Biochemist: A tryptophan sits on a helix in this site, with a second on a nearby loop. What are we looking at?

Structural biologist: The N-terminal domain of a bacterial PadR transcription regulator, facing a two-helix minibinder. Structures and binding verdicts are all computed, with no experiment behind them.

Biochemist: The target sequence is MEPCILLLLSKGPSHGYGLLDDLEKQCGETPDVGNLYRTLRRMEKDGWVSSNWGTGENGPKKRVYELTDDGKEFLHSWAGGLEKNKELIDRFLEGFKKQFGREGDK

The starting binder, our first template, is SSSSSAAIEEFRRMLLQALEEYLRSEEERLAAKGKSPEARRRILEGAFRENMKAPEEVIKFLRRLQ

Computed backbone of the complex, before any changes:
Amino acid sequence: MEPCILLLLSKGPSHGYGLLDDLEKQCGETPDVGNLYRTLRRMEKDGWVSSNWGTGENGPKKRVYELTDDGKEFLHSWAGGLEKNKELIDRFLEGFKKQFGREGDK
Amino acid sequence: SSSSSAAIEEFRRMLLQALEEYLRSEEERLAAKGKSPEARRRILEGAFRENMKAPEEVIKFLRRLQ
């Protein structure tokens, strides 16, 4: 859930029901509403997300979430690390399979 | 089987080394963007911690194949 929230907020600010809808439609996730808000609160405490009560003047009161500058850099550093891990895991598993997998007759 | 365990530990060492090298380059990028030393540490510690979760699961799986 957190990776998808970071990606969704990288596209722009959103309120909680917008994120819930986007998590389902764009990420195939159907989180419990309480779990979503607990996750957003944790991400805000960690400094990756900030929130503000939307407009004070013309709109209905909504809590709007957005990615902080630190959250943008965290997402970037995390994703780059994931790519390095994927490359190494793939290489190791190829070697393991070559040694112990399809050569069963020898 | 002890040599298979040693290979798994070598794989873990290689992953740690590659991730540390990557995060060192990330520290330079964050500094160039003007992030404070504390912000860089927080971001890099978070990224290191999160990126080690998946490798640990892979290592656990490989040990079960022995």
């Amino acid at each position: 859930m957190e990776p998808c929230i970071l990606l969704l907020l990288s596209k722009g600010p959103s309120h909680g029901y917008g994120l819930l809808d986007d998590l389902e439609k764009q990420c195939g996730e159907t989180p419990d509403v309480g779990n979503l808000y607990r996750t957003l609160r944790r991400m805000e405490k960690d400094g990756w997300v900030s929130s503000n009560w939307g407009t004070g003047e013309n709109g209905p009161k909504k809590r709007v979430y957005e990615l902080t500058d630190d959250g943008k850099e965290f997402l970037h550093s995390w994703a780059g690390g994931l790519e390095k891990n994927k490359e190494l895991i793939d290489r190791f598993l190829e070697g393991f399979k070559k040694q112990f997998g399809r050569e069963g007759d020898k | 089987s002890s040599s298979s365990s040693a290979a798994i530990e070598e794989f873990r060492r290689m992953l740690l080394q590659a991730l540390e090298e990557y995060l060192r380059s990330e520290e330079e990028r964050l500094a160039a963007k003007g992030k404070s030393p504390e912000a860089r540490r927080r971001i890099l510690e978070g990224a290191f911690r999160e990126n080690m979760k998946a490798p640990e699961e892979v290592i656990k799986f490989l040990r079960r194949l022995q």

Round one is Ala7Val/Glu26Pro/Lys33Ala, in the binder's first helix. Ala7 grazes target Phe92, Glu26 hydrogen-bonds to target Ser77, and Lys33 forms a salt bridge with target Glu73. Worth it?

Structural biologist: Probably not; predicted binding falls sharply, and no reliable complex emerges. Two polar links are removed and proline may disrupt the helix, but the blame cannot be divided.

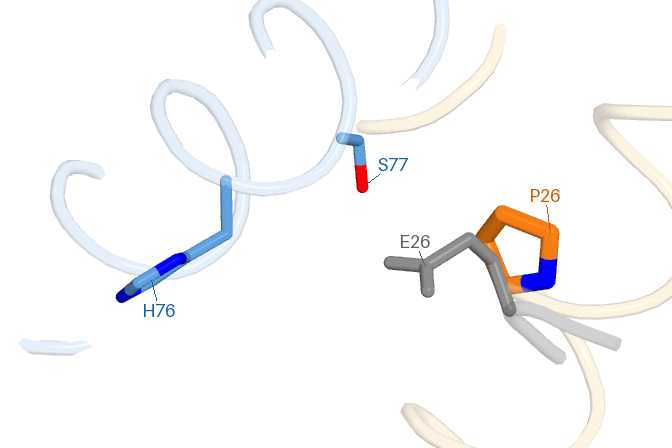
Glu26Pro near target His76 and Ser77, with the old side chain gray, the new one orange and target residues blue. In every panel, a dashed line is a polar contact in that particular model; the text follows the consensus of the predictions, so the two can differ.

Biochemist: What happens with Met14Glu/Leu16Lys/Ala54Asp? Met14 brushes target Leu88; the others have no regular partner.

Structural biologist: Predicted binding improves, making this the template. No contact is gained, and binder Arg29 loses target His76, so contacts don't explain it. Charged residues may simply suit these apparently exposed positions.

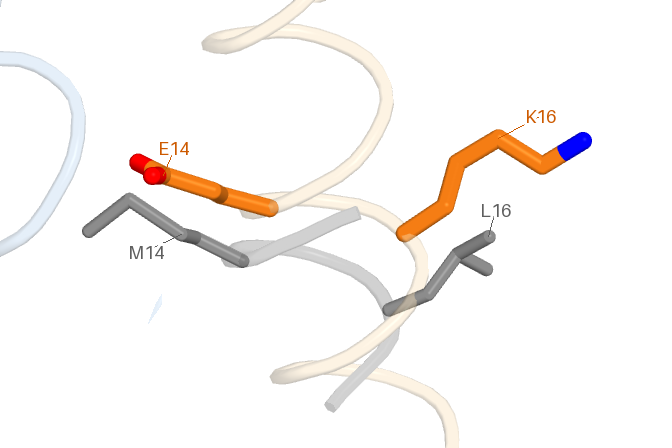
Met14Glu and Leu16Lys, with no target residue close enough to draw.

Biochemist: Is Phe11Met/Leu15Ile tighter or looser? Phe11 lies against target Leu88, Ile89 and Phe92, and Leu15 against Leu88.

Structural biologist: Looser, by prediction. Ile15 keeps Leu88 but Met11 loses it, and binder Leu62 leaves Phe92. A broad ring may fill this hydrophobic patch better than a flexible chain.

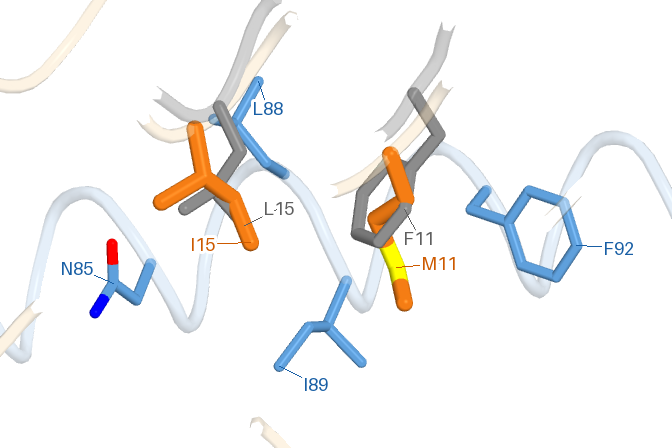
Phe11Met and Leu15Ile beside target Asn85, Leu88, Ile89 and Phe92.

Biochemist: Weaker or stronger with Asn51His/Pro55Met, in the second helix? Asn51 hydrogen-bonds to the target backbone at Trp78 and Leu82; Pro55 skims target Asn85.

Structural biologist: Weaker, in the model. His51 keeps the Trp78 bond and bonds to Asn85, but loses the Leu82 bond, while Met55 finds no lasting partner. Histidine may be too bulky, though either mutation could be responsible.

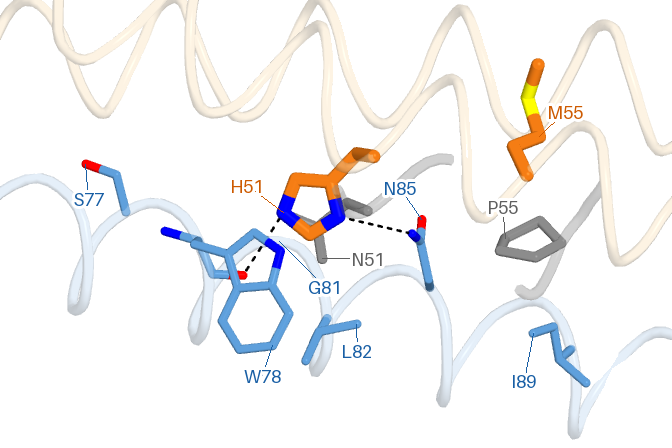
Asn51His and Pro55Met near target Trp78, Gly81, Leu82 and Asn85.

Biochemist: Is Ser4Asn/Leu62Ile worth making? Ser4 hardly reaches target Phe100, and Leu62 rests on target Phe92.

Structural biologist: Not for binding; no change is expected, so the template stands. Asn4 meets Phe100, and Ile62 keeps Phe92, as suits a similar hydrophobic side chain.

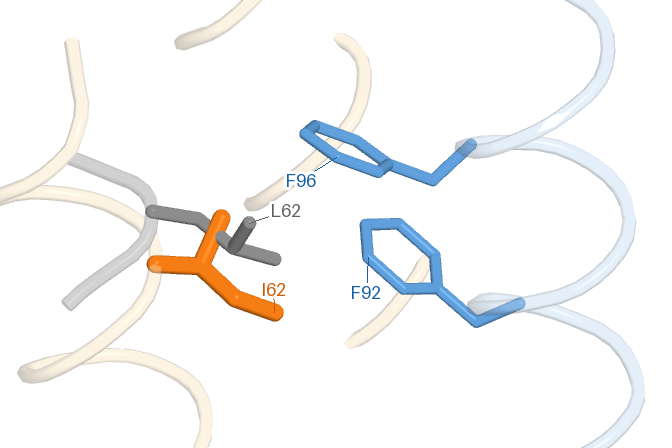
Leu62Ile beside target Phe92 and Phe96.

Biochemist: What does Ser4Leu/Gly46Ala do? Ser4 still skims target Phe100, and Gly46 grazes target Phe74.

Structural biologist: Binding is predicted to improve, and both carry forward. Leu4 settles on target Phe96, and Ala46 on target Trp48 and Phe74. Each adds nonpolar surface against aromatic rings, and alanine may also steady the helix.

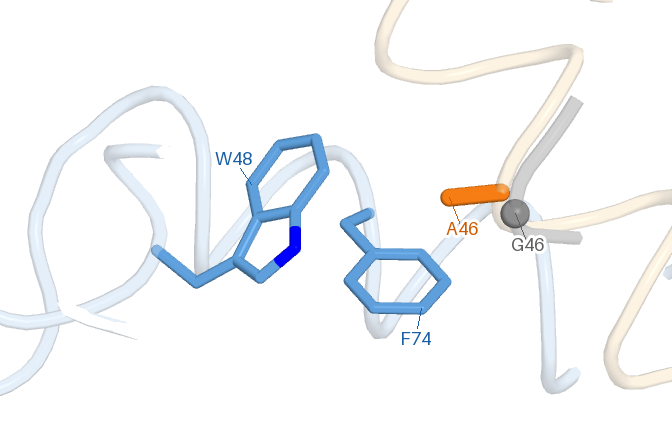
Gly46Ala beside target Trp48 and Phe74.

Biochemist: Does Leu15Phe/Ile43Val/Ala46Leu tighten or loosen things? Leu15 touches target Leu88. Ile43 and Ala46 share target Trp48 and Phe74, with Ile43 also reaching Asp70 and Glu73.

Structural biologist: The predicted grip is much looser. Phe15 adds target Asn85, Val43 loses Asp70, and Leu46 gains no partner. Binder Arg42 also loses its bond to the backbone of target Asp46. The larger residues may push the helices out of place.

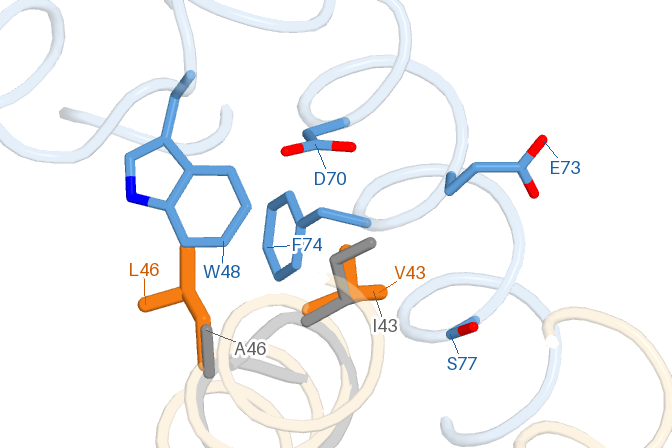
Ile43Val and Ala46Leu near target Trp48, Asp70, Glu73 and Phe74.

Biochemist: Weaker or stronger with Phe11Ile/Ile43Met/Leu62Phe? Phe11 and Leu62 share target Phe92, while Ile43 covers target Trp48 through to Phe74.

Structural biologist: Far weaker, by prediction, with no dependable binding arrangement. Reshaping both hydrophobic patches at once probably spoils the fit.

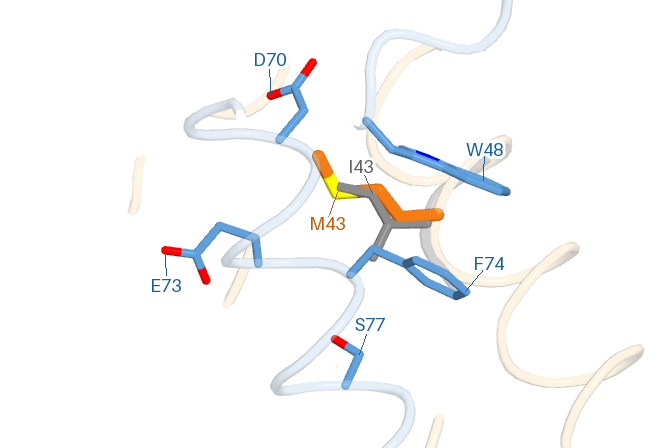
Ile43Met near target Trp48, Asp70, Glu73 and Phe74.

Biochemist: Is Glu26Leu/Leu30Val worthwhile? Glu26 bonds to target Ser77, and Leu30 leans on target Glu73.

Structural biologist: Probably not; computed binding drops steeply, and the complex cannot be placed with confidence. Leucine cannot make that hydrogen bond, and valine has less reach. Both Glu26 replacements fare badly, though neither comes alone.

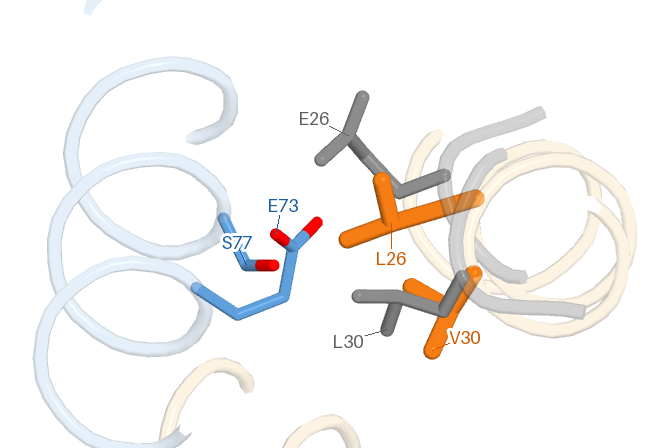
Glu26Leu and Leu30Val beside target Glu73 and Ser77.

Biochemist: What happens with Arg24Glu/Pro55Ile? Arg24 has no steady partner, and Pro55 now rests on target Asn85.

Structural biologist: Predicted binding improves greatly, giving a new template. Ile55 keeps Asn85 and Glu24 stays clear of the target, but binder Asp54 now hydrogen-bonds to target Trp78 and touches Leu82. The helix may seat better with isoleucine. Removing proline is probably not the whole story, given the methionine variant, and Glu24 may contribute.

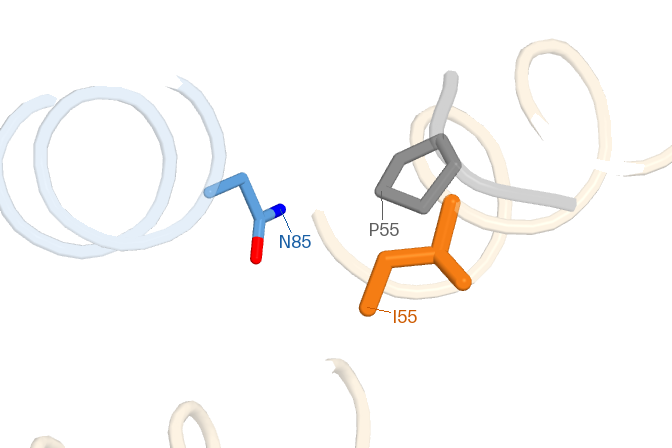
Pro55Ile beside target Asn85.

Biochemist: Tighter or looser with Leu15Ile/Arg29Tyr/Asp54His? Leu15 contacts target Asn85 and Leu88, Arg29 pairs with target Glu73, and Asp54 has those Trp78 and Leu82 contacts.

Structural biologist: Looser, the model says. Ile15 keeps its partners, but Tyr29 gives up the salt bridge and His54 the Trp78 bond. Those losses plausibly outweigh the polar links gained elsewhere.

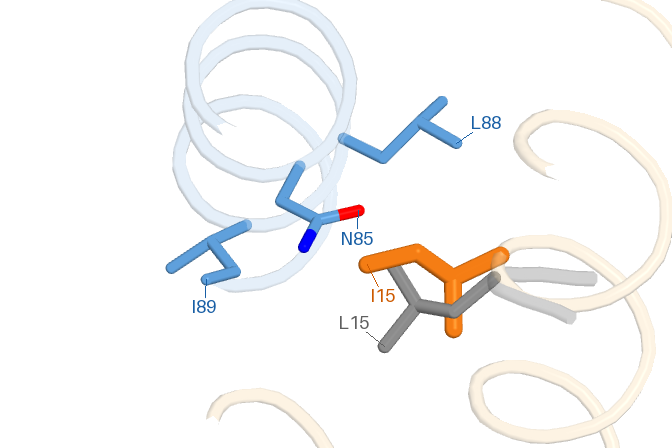
Leu15Ile near target Asn85, Leu88 and Ile89.

Biochemist: Weaker or stronger with Glu50Asp/Leu65Glu? Glu50 lies on target Pro3, Phe74 and Trp78, close to the like charge of target Glu2. Leu65 brushes target Phe96.

Structural biologist: Weaker, as predicted. The shorter Asp50 loses that packing yet stays near Glu2, apparently keeping the cost without the benefit. Glu65 makes no regular contact, and binder Asp54 loses its Trp78 bond.

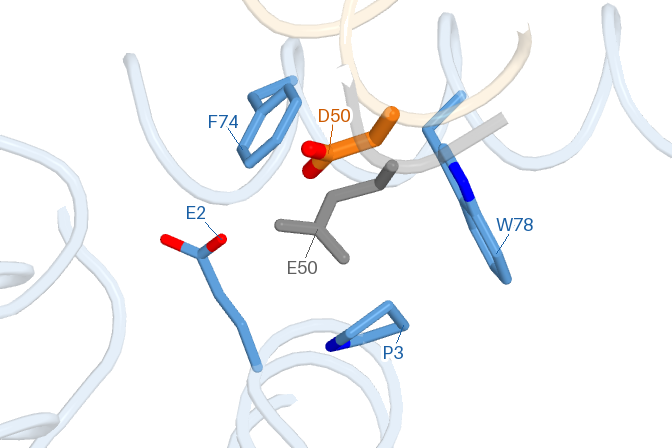
Glu50Asp near target Glu2, Pro3, Phe74 and Trp78.

Biochemist: Is Glu10Arg/Tyr22Thr worth having? Glu10 has no consistent partner, and Tyr22 covers target Gly80 and Gly81.

Structural biologist: Not for binding; no change is expected, and the template stays. Arg10 finds no partner either, and Thr22 only skims the glycines, so the ring seems dispensable.

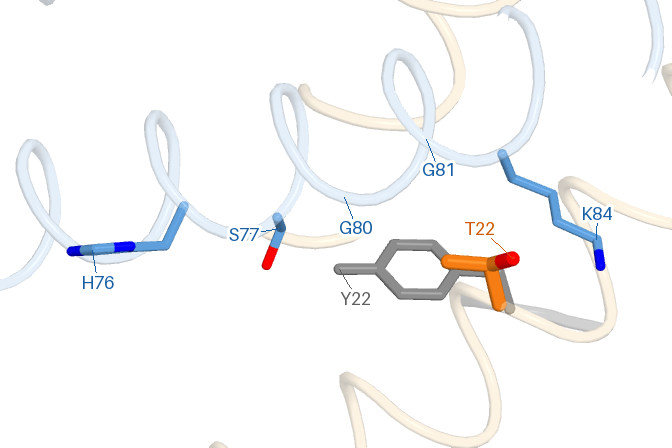
Tyr22Thr near target Ser77, Gly80, Gly81 and Lys84.

Biochemist: What does Ala18Gln/Leu44Ile do? Ala18 grazes target Leu88, and Leu44 target Ser77.

Structural biologist: Predicted binding stays level, so neither is kept. Gln18 bonds to the backbone of target Lys84 and meets Leu88, while Ile44 loses touch. A hydrogen bond at the rim may merely replace one to water.

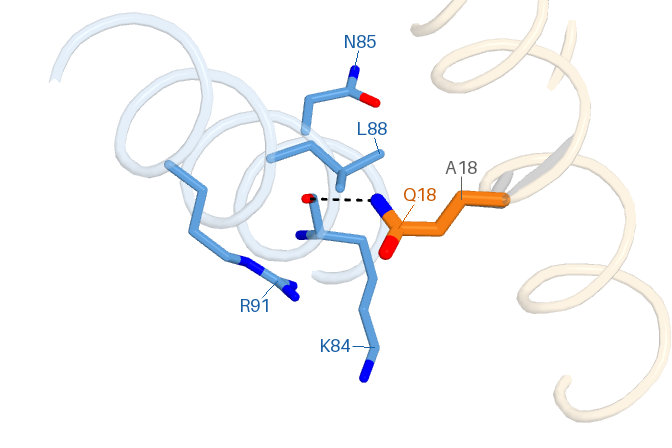
Ala18Gln near target Lys84, Asn85, Leu88 and Arg91.

Biochemist: Tighter or looser with Lys33Arg/Glu50Ile? Lys33 pairs with target Glu73, and Glu50 spans target Pro3, Phe74 and Trp78, near Glu2.

Structural biologist: Looser, by prediction. Arg33 keeps the salt bridge, and Ile50 keeps the packing without the charge clash, so the contacts offer no explanation.

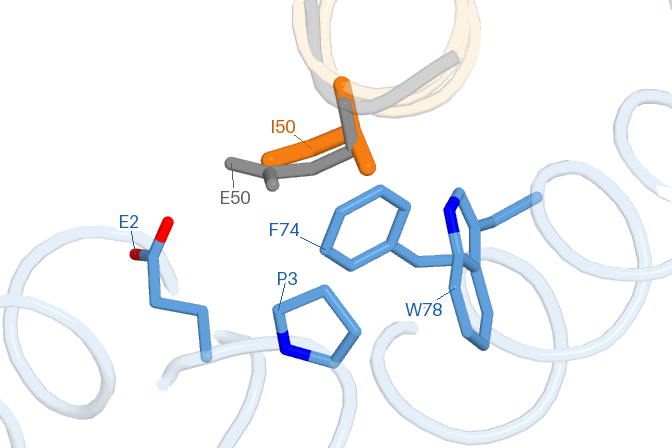
Glu50Ile near target Glu2, Pro3, Phe74 and Trp78.

Biochemist: Weaker or stronger with Ala7Ile/Ala39Asp? Ala7 lightly touches target Phe92, and Ala39 target Asp70.

Structural biologist: Neither, in the model. Ile7 rests against Phe92, while Asp39 brings a like charge near Asp70. The effects may cancel, or both may be small.

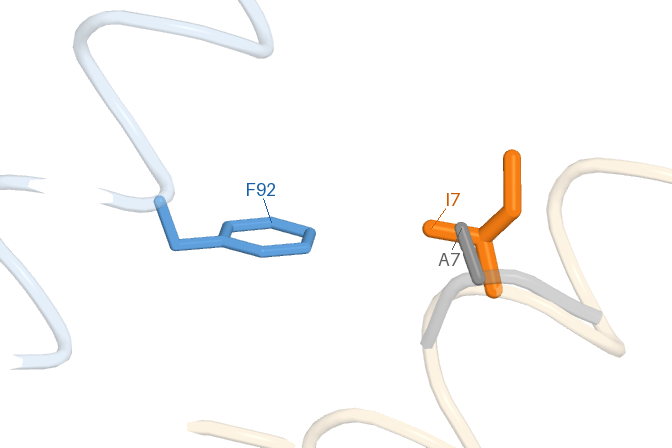
Ala7Ile beside target Phe92.

Biochemist: Which design comes out best?

Structural biologist: The round-ten template, predicted to bind far better than the start, with a confidently modelled interface. It carries Ser4Leu/Met14Glu/Leu16Lys/Arg24Glu/Gly46Ala/Ala54Asp/Pro55Ile.

Its sequence is SSSLSAAIEEFRRELKQALEEYLESEEERLAAKGKSPEARRRILEAAFRENMKDIEEVIKFLRRLQ

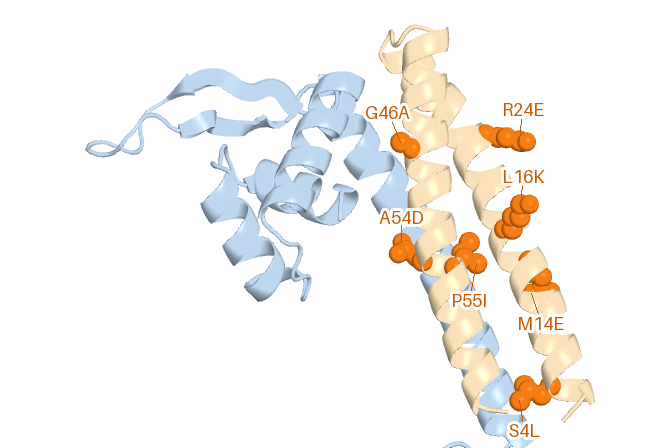
The final complex, with the target pale blue, the binder pale orange and side chains that differ from the start as orange spheres.

Biochemist: So what does this target want?

Structural biologist: The predictions favor closely fitted nonpolar side chains on two patches. Binder Leu4, Phe11, Leu15 and Leu62 cover the target surface formed by Leu88, Ile89, Phe92 and Phe96, with isoleucine tolerated at 62. Binder Ile43 and a small Ala46 fit target Trp48 and Phe74.

Between the patches, they favor binder Glu50, Asn51 and Asp54 around target Trp78, Ile55 against target Asn85, and Glu26 bonded to target Ser77. Positive charges suit the acidic edge: binder Arg29 and Lys33 face target Glu73, while Lys35 and Arg42 face target Asp70.

They argue against proline or leucine at binder position 26, shortening Glu50, adding bulk at 15 and 46, and replacing Phe11 or Ile43. Because the mutations come in groups, each single-position preference remains an inference.